User: The target is a response regulator transcription factor from Pedobacter.

Target sequence: MGTKTNISIIIAEDHQLFAEGLEKLLTSEFINYNVLAKVNNGKKLMHLLNSYTPNLVLLDINMPFMDGLTASLEIRKKLPKVKIIIISMYTNPAIISQCKKNGVNGFIPKDTSIDILKESIEKVLNDEDVFLTGSNVQEDLEGNEDIYTLRSKLSPRQLEIVRIMNQGTTSNKDIANELFISIFTVETHLKNIYQTLKINSKIELIRLNLKV

Starting binder: MTEAERRRDERETQRLARAVWRRLARVDRLVHRLRRSPDLSPEEVERIEREIRENSDAIALIFELLERFRERRARQ

Here is the predicted structure of the unmutated complex.
């Protein structure tokens, strides 16, 4: 109650019920912070930050117009000292690494306990960075998961094939030549990639544009 | 309010907050599945939407309980 009532938070989250529930939990006697505003996209967030300097921004990655990774970089450029915590259903190492490079102070999986959320916010507000990994129960989301989660499901070899394709080399023969493997092996890797990502073709893989 | 009653209320508040958080995370996953799975059958969509409603209703009820505990402590 006492010292926490002066801590101001802005929530940036596209999912309205989640944002409302998080606000109620943060302002409850259990956690007892002050939520100044909720916004549902990164552009609205940046506009709001022209007028307000919160102690903490709680930020989801999956937002329209400006995603949370892009927003985190823009927030850090604008407000060098504000605390930024990303809360995400996706916990792959590439996302967490990019968060660190963007100057994010915390990364908390949505599947952690509320006690860990509370403790992590307290640590970040006391200048202790917190980067957590969540469970690997991602199979519930495999059908239509976002691009960051899809990248995390691929092996290093599969990512190497995707990287080559992103550079413009999309024929199986040319991929095979670049990797010094047989065309048959490339076909097998592609079939496994399609199965893992729940797509049916190379065209669909290219359209996903998994930036590796 | 007695010390024993206060400690019980605190434990229940923690339990309810954990339940809300778990249900919020579940709803978020279910909404994401609906948005990302255009090939779900009508029956699967209905089942997912029902689960979202059930969790949302439970969340609302739990926040009502948390408010009653807050009000009771405020009278002390």
């Amino acid at each position: 109650m006492g010292t926490k009532t002066n801590i101001s938070i802005i929530i940036a989250e596209d999912h309205q019920l989640f944002a409302e529930g998080l606000e109620k939990l943060l302002t409850s006697e259990f956690i007892n912070y002050n939520v100044l505003a909720k916004v549902n996209n990164g552009k609205k967030l940046m506009h709001l930050l022209n007028s307000y300097t919160p102690n903490l921004v709680l930020l989801d990655i999956n937002m329209p117009f400006m995603d949370g990774l892009t927003a985190s970089l823009e927030i850090r450029k604008k407000l060098p000292k504000v605390k930024i915590i990303i809360i995400s259903m996706y916990t792959n190492p590439a996302i967490i690494s990019q968060c660190k490079k963007n100057g994010v102070n915390g990364f908390i999986p949505k599947d952690t306990s509320i006690d860990i959320l509370k403790e992590s916010i307290e640590k970040v507000l006391n200048d202790e960075d917190v980067f957590l990994t969540g469970s690997n129960v991602q199979e519930d989301l495999e059908g239509n998961e976002d691009i960051y989660t899809l990248r995390s499901k691929l092996s290093p070899r599969q990512l190497e094939i995707v990287r080559i394709m992103n550079q413009g080399t999309t024929s199986n023969k040319d991929i095979a030549n670049e990797l010094f493997i047989s065309i048959f092996t490339v076909e097998t890797h592609l079939k496994n990639i399609y199965q893992t990502l729940k797509i049916n073709s190379k065209i669909e893989l290219i359209r996903l544009n998994l930036k590796v | 309010m007695t010390e024993a009653e206060r400690r019980r209320d605190e434990r229940e508040t923690q339990r309810l907050a954990r339940a809300v958080w778990r249900r919020l995370a579940r709803v978020d996953r279910l909404v994401h599945r609906l948005r990302r799975s255009p090939d779900l059958s009508p029956e699967e969509v209905e089942r997912i939407e029902r689960e979202i409603r059930e969790n949302s209703d439970a969340i609302a009820l739990i926040f009502e309980l948390l408010e009653r505990f807050r009000e009771r402590r405020a009278r002390q």

All structures and binding outcomes here are computed predictions, not measurements.

The first candidate is Arg18Val + Asp28Phe. The binder's Arg18, in helix 1, contacts target Ile114 and forms a salt bridge with Asp115. Its Asp28 sits near target Glu13, touches Phe18 and Met89, hydrogen-bonds to His15 and pairs with Lys110. What happens?

Expert: It underperforms the starting design by a wide margin in silico, with no reliable pose. Removing two salt bridges and putting a bulky ring in a partly polar site could both contribute. The starting design remains the template.

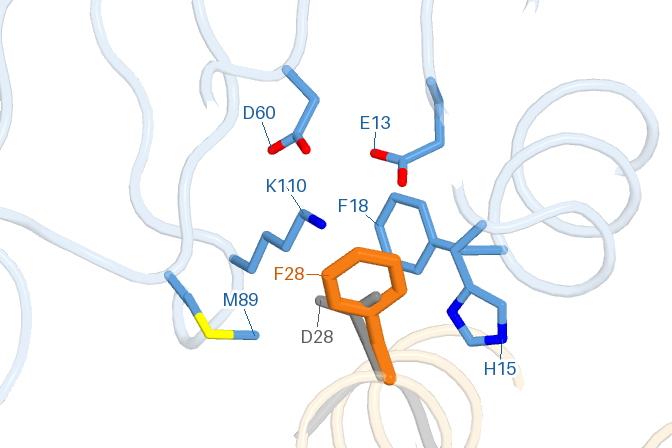
Asp28Phe, overlaid on the earlier pose near target Glu13, His15, Phe18 and Lys110, with the old side chain gray, the new one orange and target residues blue. In every panel, a dashed line is a polar contact in that particular model; the text follows the consensus of the predictions, so the two can differ.

User: What about Phe63Trp + Arg73Met, in helix 2? Phe63 lies against target Gly21, Lys24 and Leu25, and Arg73 pairs with target Glu29.

Expert: In silico, this underperforms the template. The binder shifts, Trp63 keeps target Lys24 and Leu25 but loses Gly21, and Met73 finds no lasting partner. The larger ring may fit less well over the shallow surface at the glycine.

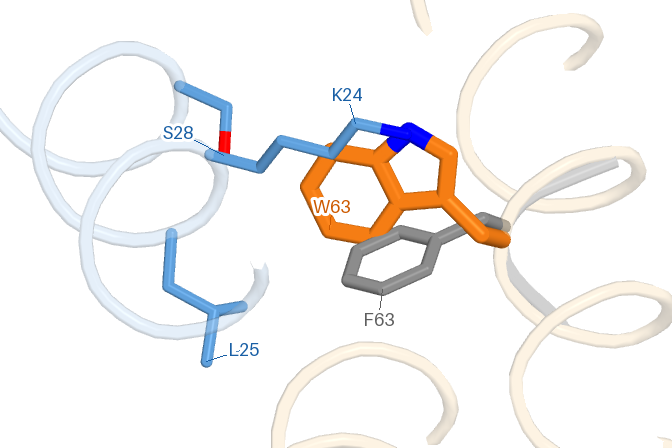
Phe63Trp beside target Lys24, Leu25 and Ser28.

User: And Leu24Gln + Arg73Ala? The binder's Leu24 rests on target Leu17, Phe18 and Gly21, while Arg73 bridges to target Glu29.

Expert: The candidate underperforms badly in silico, and its placement is uncertain. Besides the removal of a salt bridge, a likely cause is the polar amide, which would shed water against a hydrophobic patch with little in return.

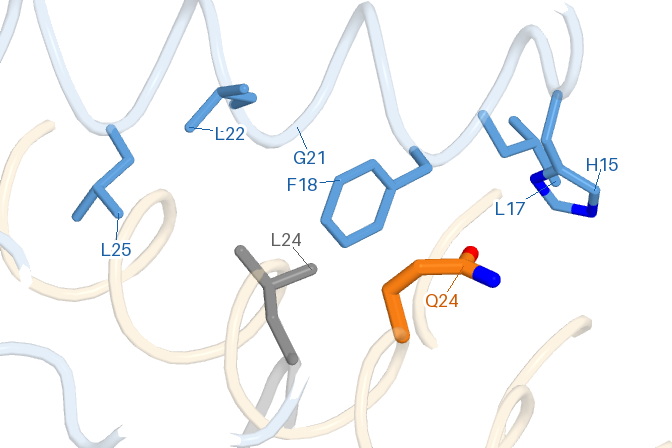
Leu24Gln among target Leu17, Phe18 and Gly21.

User: Next is His32Gln + Pro38Arg. His32 touches target Met89 and hydrogen-bonds to Tyr90. Pro38, in the binder's loop, has no regular contact.

Expert: It roughly matches the template in silico and is not kept. Gln32 only grazes target Asn62, and Arg38 stays unengaged. The pose moves and binder Arg29 pairs with target Asp111, perhaps offsetting the lost histidine contacts.

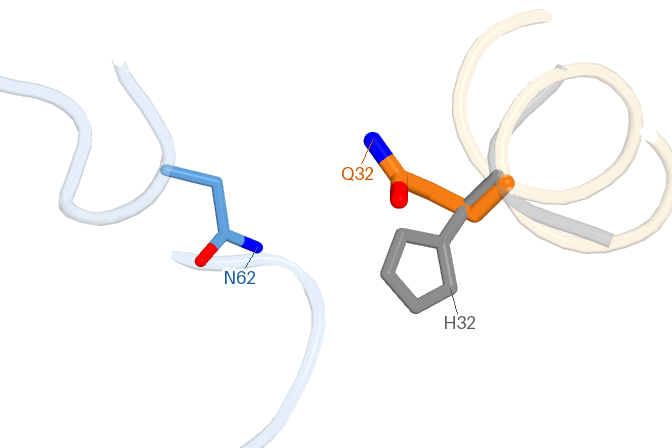
His32Gln near target Asn62.

User: How does Arg33Trp + Phe63Tyr fare? Arg33 has no consistent partner, and Phe63 covers target Gly21, Lys24 and Leu25.

Expert: It heavily underperforms in silico. In a shifted pose, Trp33 reaches target Ile203, but Tyr63 retains only Lys24. The added hydroxyl may suit the nonpolar surface poorly, though the tryptophan could also be pulling the binder out of place.

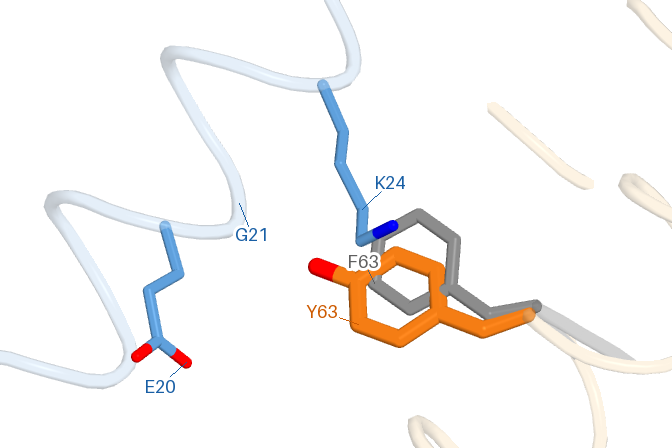
Phe63Tyr beside target Glu20, Gly21 and Lys24.

User: What of Ala25Val + Arg36Tyr? Ala25 brushes target Phe18 and Lys110, and Arg36 just reaches target Glu145.

Expert: This one outperforms in silico and becomes the template. Val25 packs against target Lys110, Tyr36 has no stable contact, and a shift pairs binder Arg29 with target Asp111. Valine plausibly fills space beside the lysine's hydrocarbon stem, but neither replacement is tested alone.

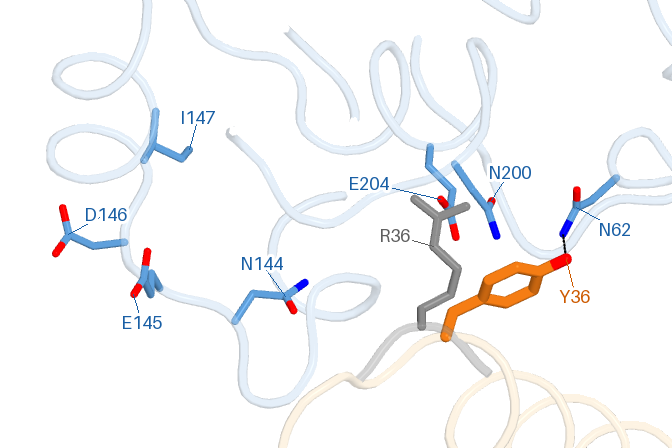
Arg36Tyr with target Asn62, Asn144 and Glu145.

User: Now Arg18Asn + Phe63Ile? Arg18 engages target Ile114 and Asp115, and Phe63 spans target Gly21, Lys24 and Leu25.

Expert: The pair underperforms the new template in silico. Asn18 still touches target Ile114 but cannot form the salt bridge, and Ile63 holds only Lys24. The binder moves and gains hydrogen bonds elsewhere, apparently too little to make up for the lost charge and ring.

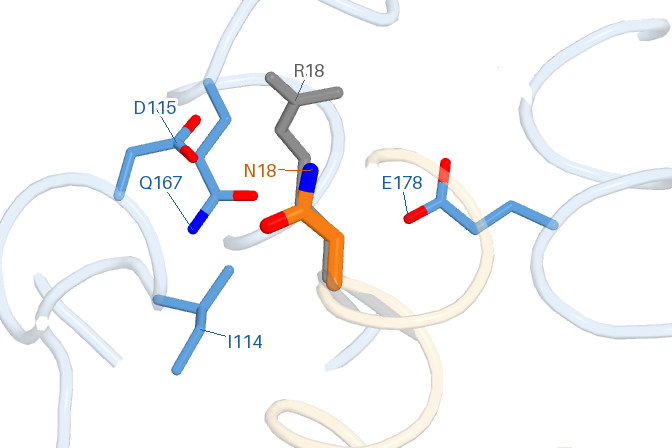
Arg18Asn near target Ile114 and Asp115.

User: What does Ala17Leu + Val25Glu do? Ala17 sits against target Phe30, and Val25 against target Lys110.

Expert: It underperforms in silico. The pose changes, with Leu17 meeting target Glu29 and Glu25 touching target Lys110 and Asp111. Placing an acid beside Asp111 may be unfavorable, and that residue's salt bridge with binder Arg29 disappears.

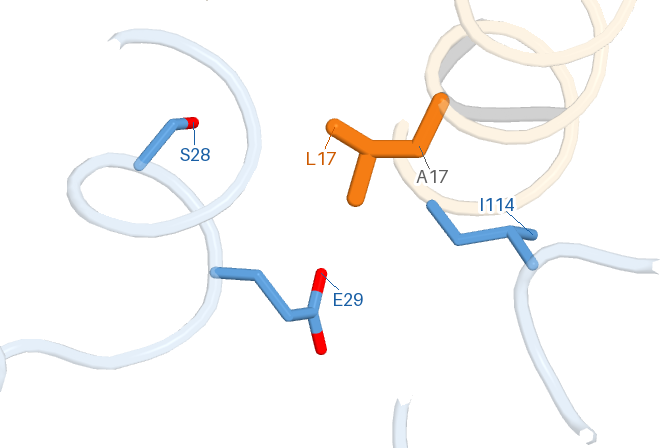
Ala17Leu near target Ser28, Glu29 and Ile114.

User: And Ala17Glu + Val20Leu, where Ala17 touches target Phe30 and Val20 touches target Leu25?

Expert: The result is about level with the template in silico, so the template stays. Leu20 preserves the hydrophobic contact. Glu17 touches target Leu25, hydrogen-bonds to Ser28 and pairs with Lys118, but also approaches the like-charged Glu29. That repulsion and the lost bridge from binder Arg29 may cancel the gains.

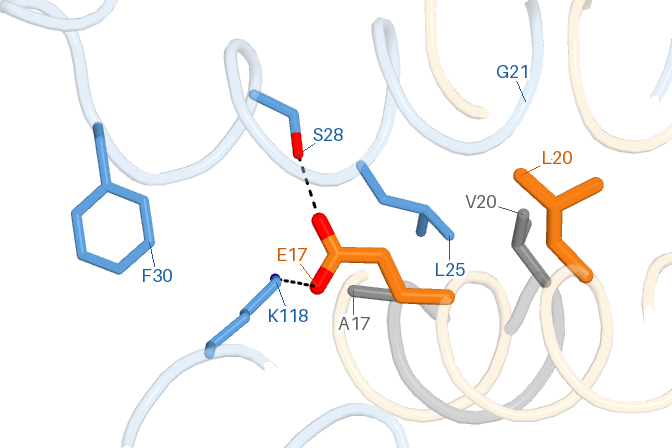
Ala17Glu + Val20Leu with target Leu25, Ser28, Phe30 and Lys118.

User: What about Arg18Trp + Trp21Asp? Arg18 contacts target Ile114 and Asp115. Trp21 nestles among target Phe18, Leu22, Leu25, Ser113, Ile114 and Leu117, and hydrogen-bonds to the Thr112 backbone.

Expert: In silico it underperforms severely, yielding no trustworthy pose. Aspartate would leave a largely hydrophobic pocket unfilled and put a charge in it. That is the likelier cause, although position 18 loses its positive charge too.

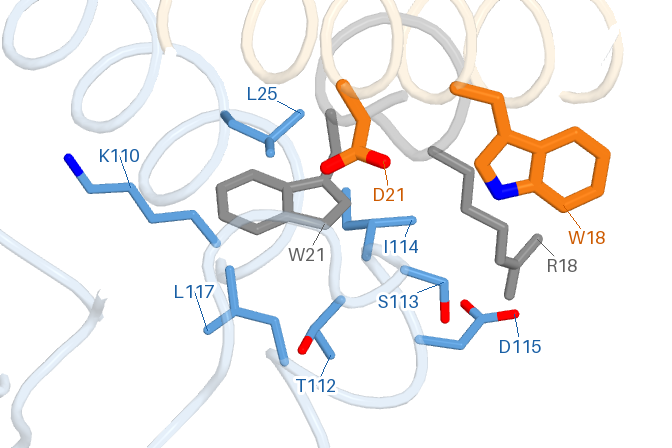
Arg18Trp + Trp21Asp with target Leu25, Thr112, Ile114, Asp115 and Leu117.

User: How about Leu24Pro + Ser56Ala? Leu24 contacts target Leu17, Phe18 and Gly21, and Ser56, in helix 2, skims target Leu17.

Expert: The candidate underperforms by a long way in silico, with no dependable docking position. Proline lacks the backbone hydrogen a helix needs and probably distorts helix 1. Like glutamine, it also gives up leucine's fit to the hydrophobic patch.

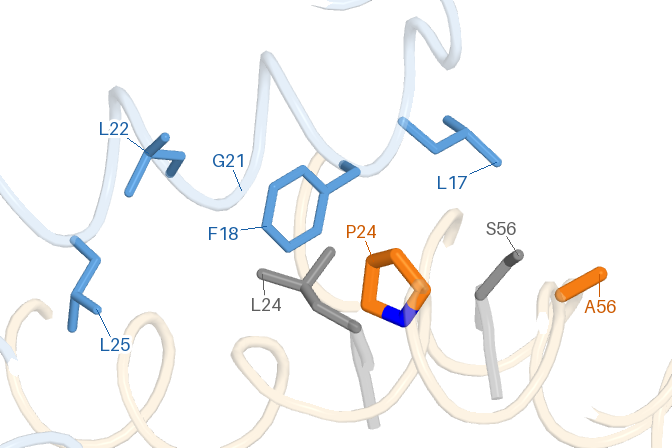
Leu24Pro + Ser56Ala with target Leu17, Phe18 and Gly21.

User: Next, Val20Thr + Arg73Gln? Val20 leans on target Leu25, and Arg73 pairs with target Glu29.

Expert: This underperforms in silico. Thr20 still meets target Leu25, but Gln73 has no steady partner, and binder Phe63 loses its own contact with that leucine. A hydroxyl at position 20 may disturb a cluster that accepts valine or leucine, though the missing salt bridge could contribute.

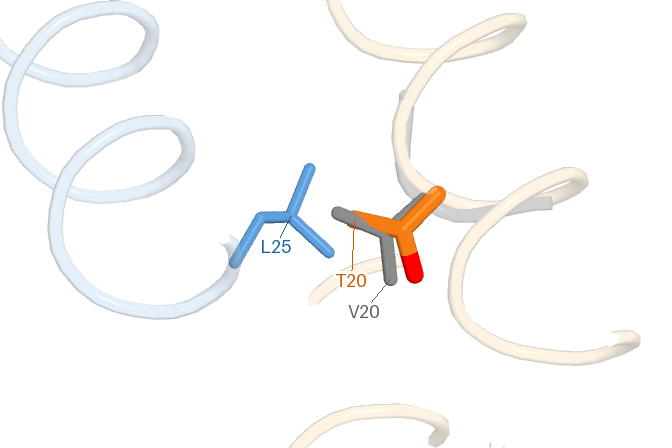
Val20Thr beside target Leu25.

User: And Arg18Lys + Arg73Leu? Arg18 touches target Ile114 and bridges to Asp115, while Arg73 bridges to target Glu29.

Expert: It performs on a par with the template in silico and is not adopted. Lys18 keeps both interactions, suggesting that a long, positive side chain suffices. Leu73 makes no lasting contact, so the Arg73 bridge looks dispensable, and the earlier setbacks involving it probably owe more to the accompanying replacements.

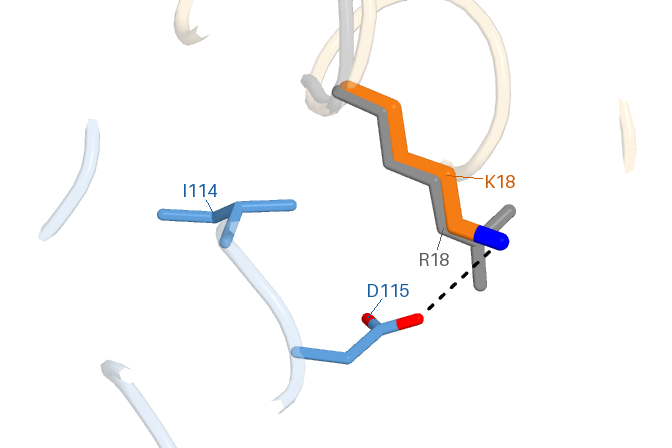
Arg18Lys beside target Ile114 and Asp115.

User: What happens with Ala17Arg + Val27Ala? Ala17 contacts target Phe30, and Val27 lightly touches target His15 and Leu17.

Expert: The candidate outperforms the template in silico and takes its place. Arg17 lies along target Glu29, forming a salt bridge and a hydrogen bond to its backbone, while binder Arg73 lets go of it. Ala27 only grazes target Leu17, which binder Ile59 now packs against. Arginine complements Glu29 as leucine and glutamate cannot, a plausible source of the gain, but the smaller residue at 27 may also help helix 2 settle.

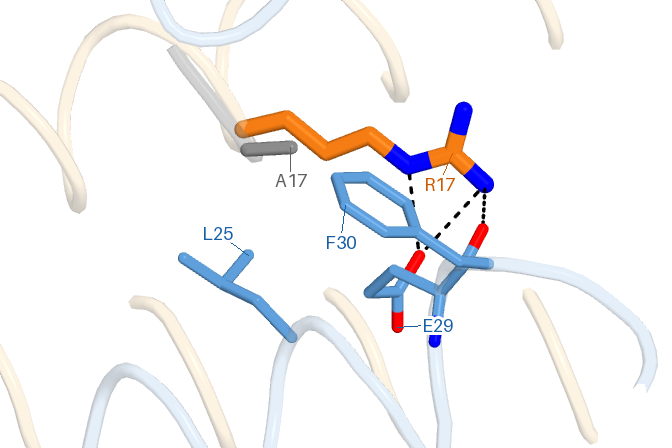
Ala17Arg with target Leu25, Glu29 and Phe30.

User: What about Tyr36Arg + Ser56Ala? In this template, Tyr36 brushes target Asn62, and Ser56 brushes target Leu17.

Expert: Performance is essentially unchanged in silico, and the template stands. Arg36 just reaches target Tyr90, and Ala56 packs on target Leu17. Restoring arginine at no evident cost hints that Val25 mattered more than Tyr36 earlier. Alanine's acceptance at 56 likewise points to proline as the problem in Leu24Pro + Ser56Ala.

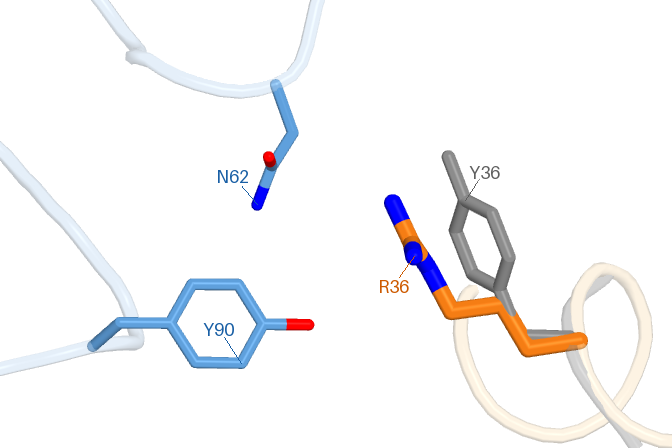
Tyr36Arg near target Asn62 and Tyr90.

User: And Val31Ile + Phe63Leu? Val31 rests on target His15, and Phe63 on target Gly21, Lys24 and Leu25.

Expert: It underperforms sharply in silico. Ile31 keeps target His15, but Leu63 touches only Lys24, and binder Arg17 loses its backbone hydrogen bond. Every replacement tried at 63 loses the Gly21 contact, suggesting that phenylalanine's flat ring fits particularly well, though none is tested alone.

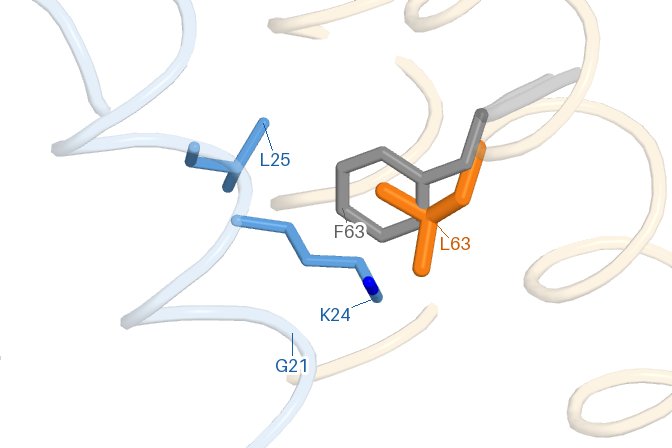
Phe63Leu beside target Gly21, Lys24 and Leu25.

User: Which design is best overall, and what does this target want?

Expert: The best carries Ala17Arg + Ala25Val + Val27Ala + Arg36Tyr. It far outperforms the starting design in silico, with a confidently predicted interface.

Final binder: MTEAERRRDERETQRLRRAVWRRLVRADRLVHRLRYSPDLSPEEVERIEREIRENSDAIALIFELLERFRERRARQ

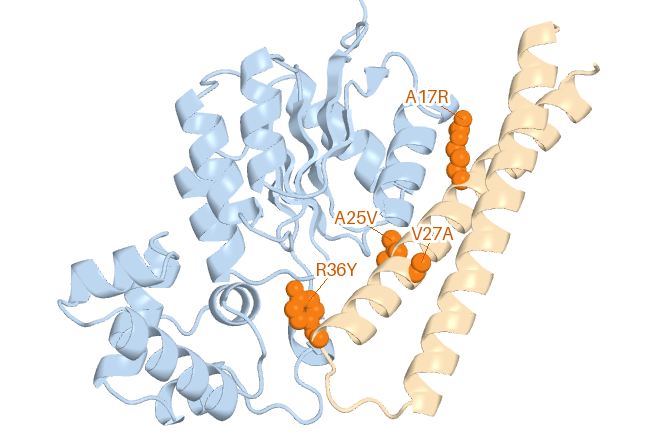
The final complex, with the target pale blue, the binder pale orange and side chains that differ from the start as orange spheres.

The predictions favor a hydrophobic center. The binder's Trp21 fills the pocket around target Phe18, Leu25, Ile114 and Leu117, its Leu24 covers target Leu17, Phe18 and Gly21, and its Phe63 lies across target Gly21, Lys24 and Leu25. Valine or leucine suits binder position 20, and valine suits 25, against target Lys110.

Around that center, they favor complementary charges: arginine at binder position 17 for target Glu29, arginine or lysine at 18 for target Asp115, and aspartate at 28 for target His15 and Lys110. Binder Arg35 and Arg70 add salt bridges to target Asp14 and Glu29, while binder positions 32, 36, 38, 56 and 73 appear more tolerant.

With the caution that all replacements come in pairs, the predictions argue against polar side chains at binder positions 20, 21 and 24, proline within helix 1, an acid at 25, loss of charge at 18 or 28, and exchanging Phe63 for another aromatic or a branched side chain.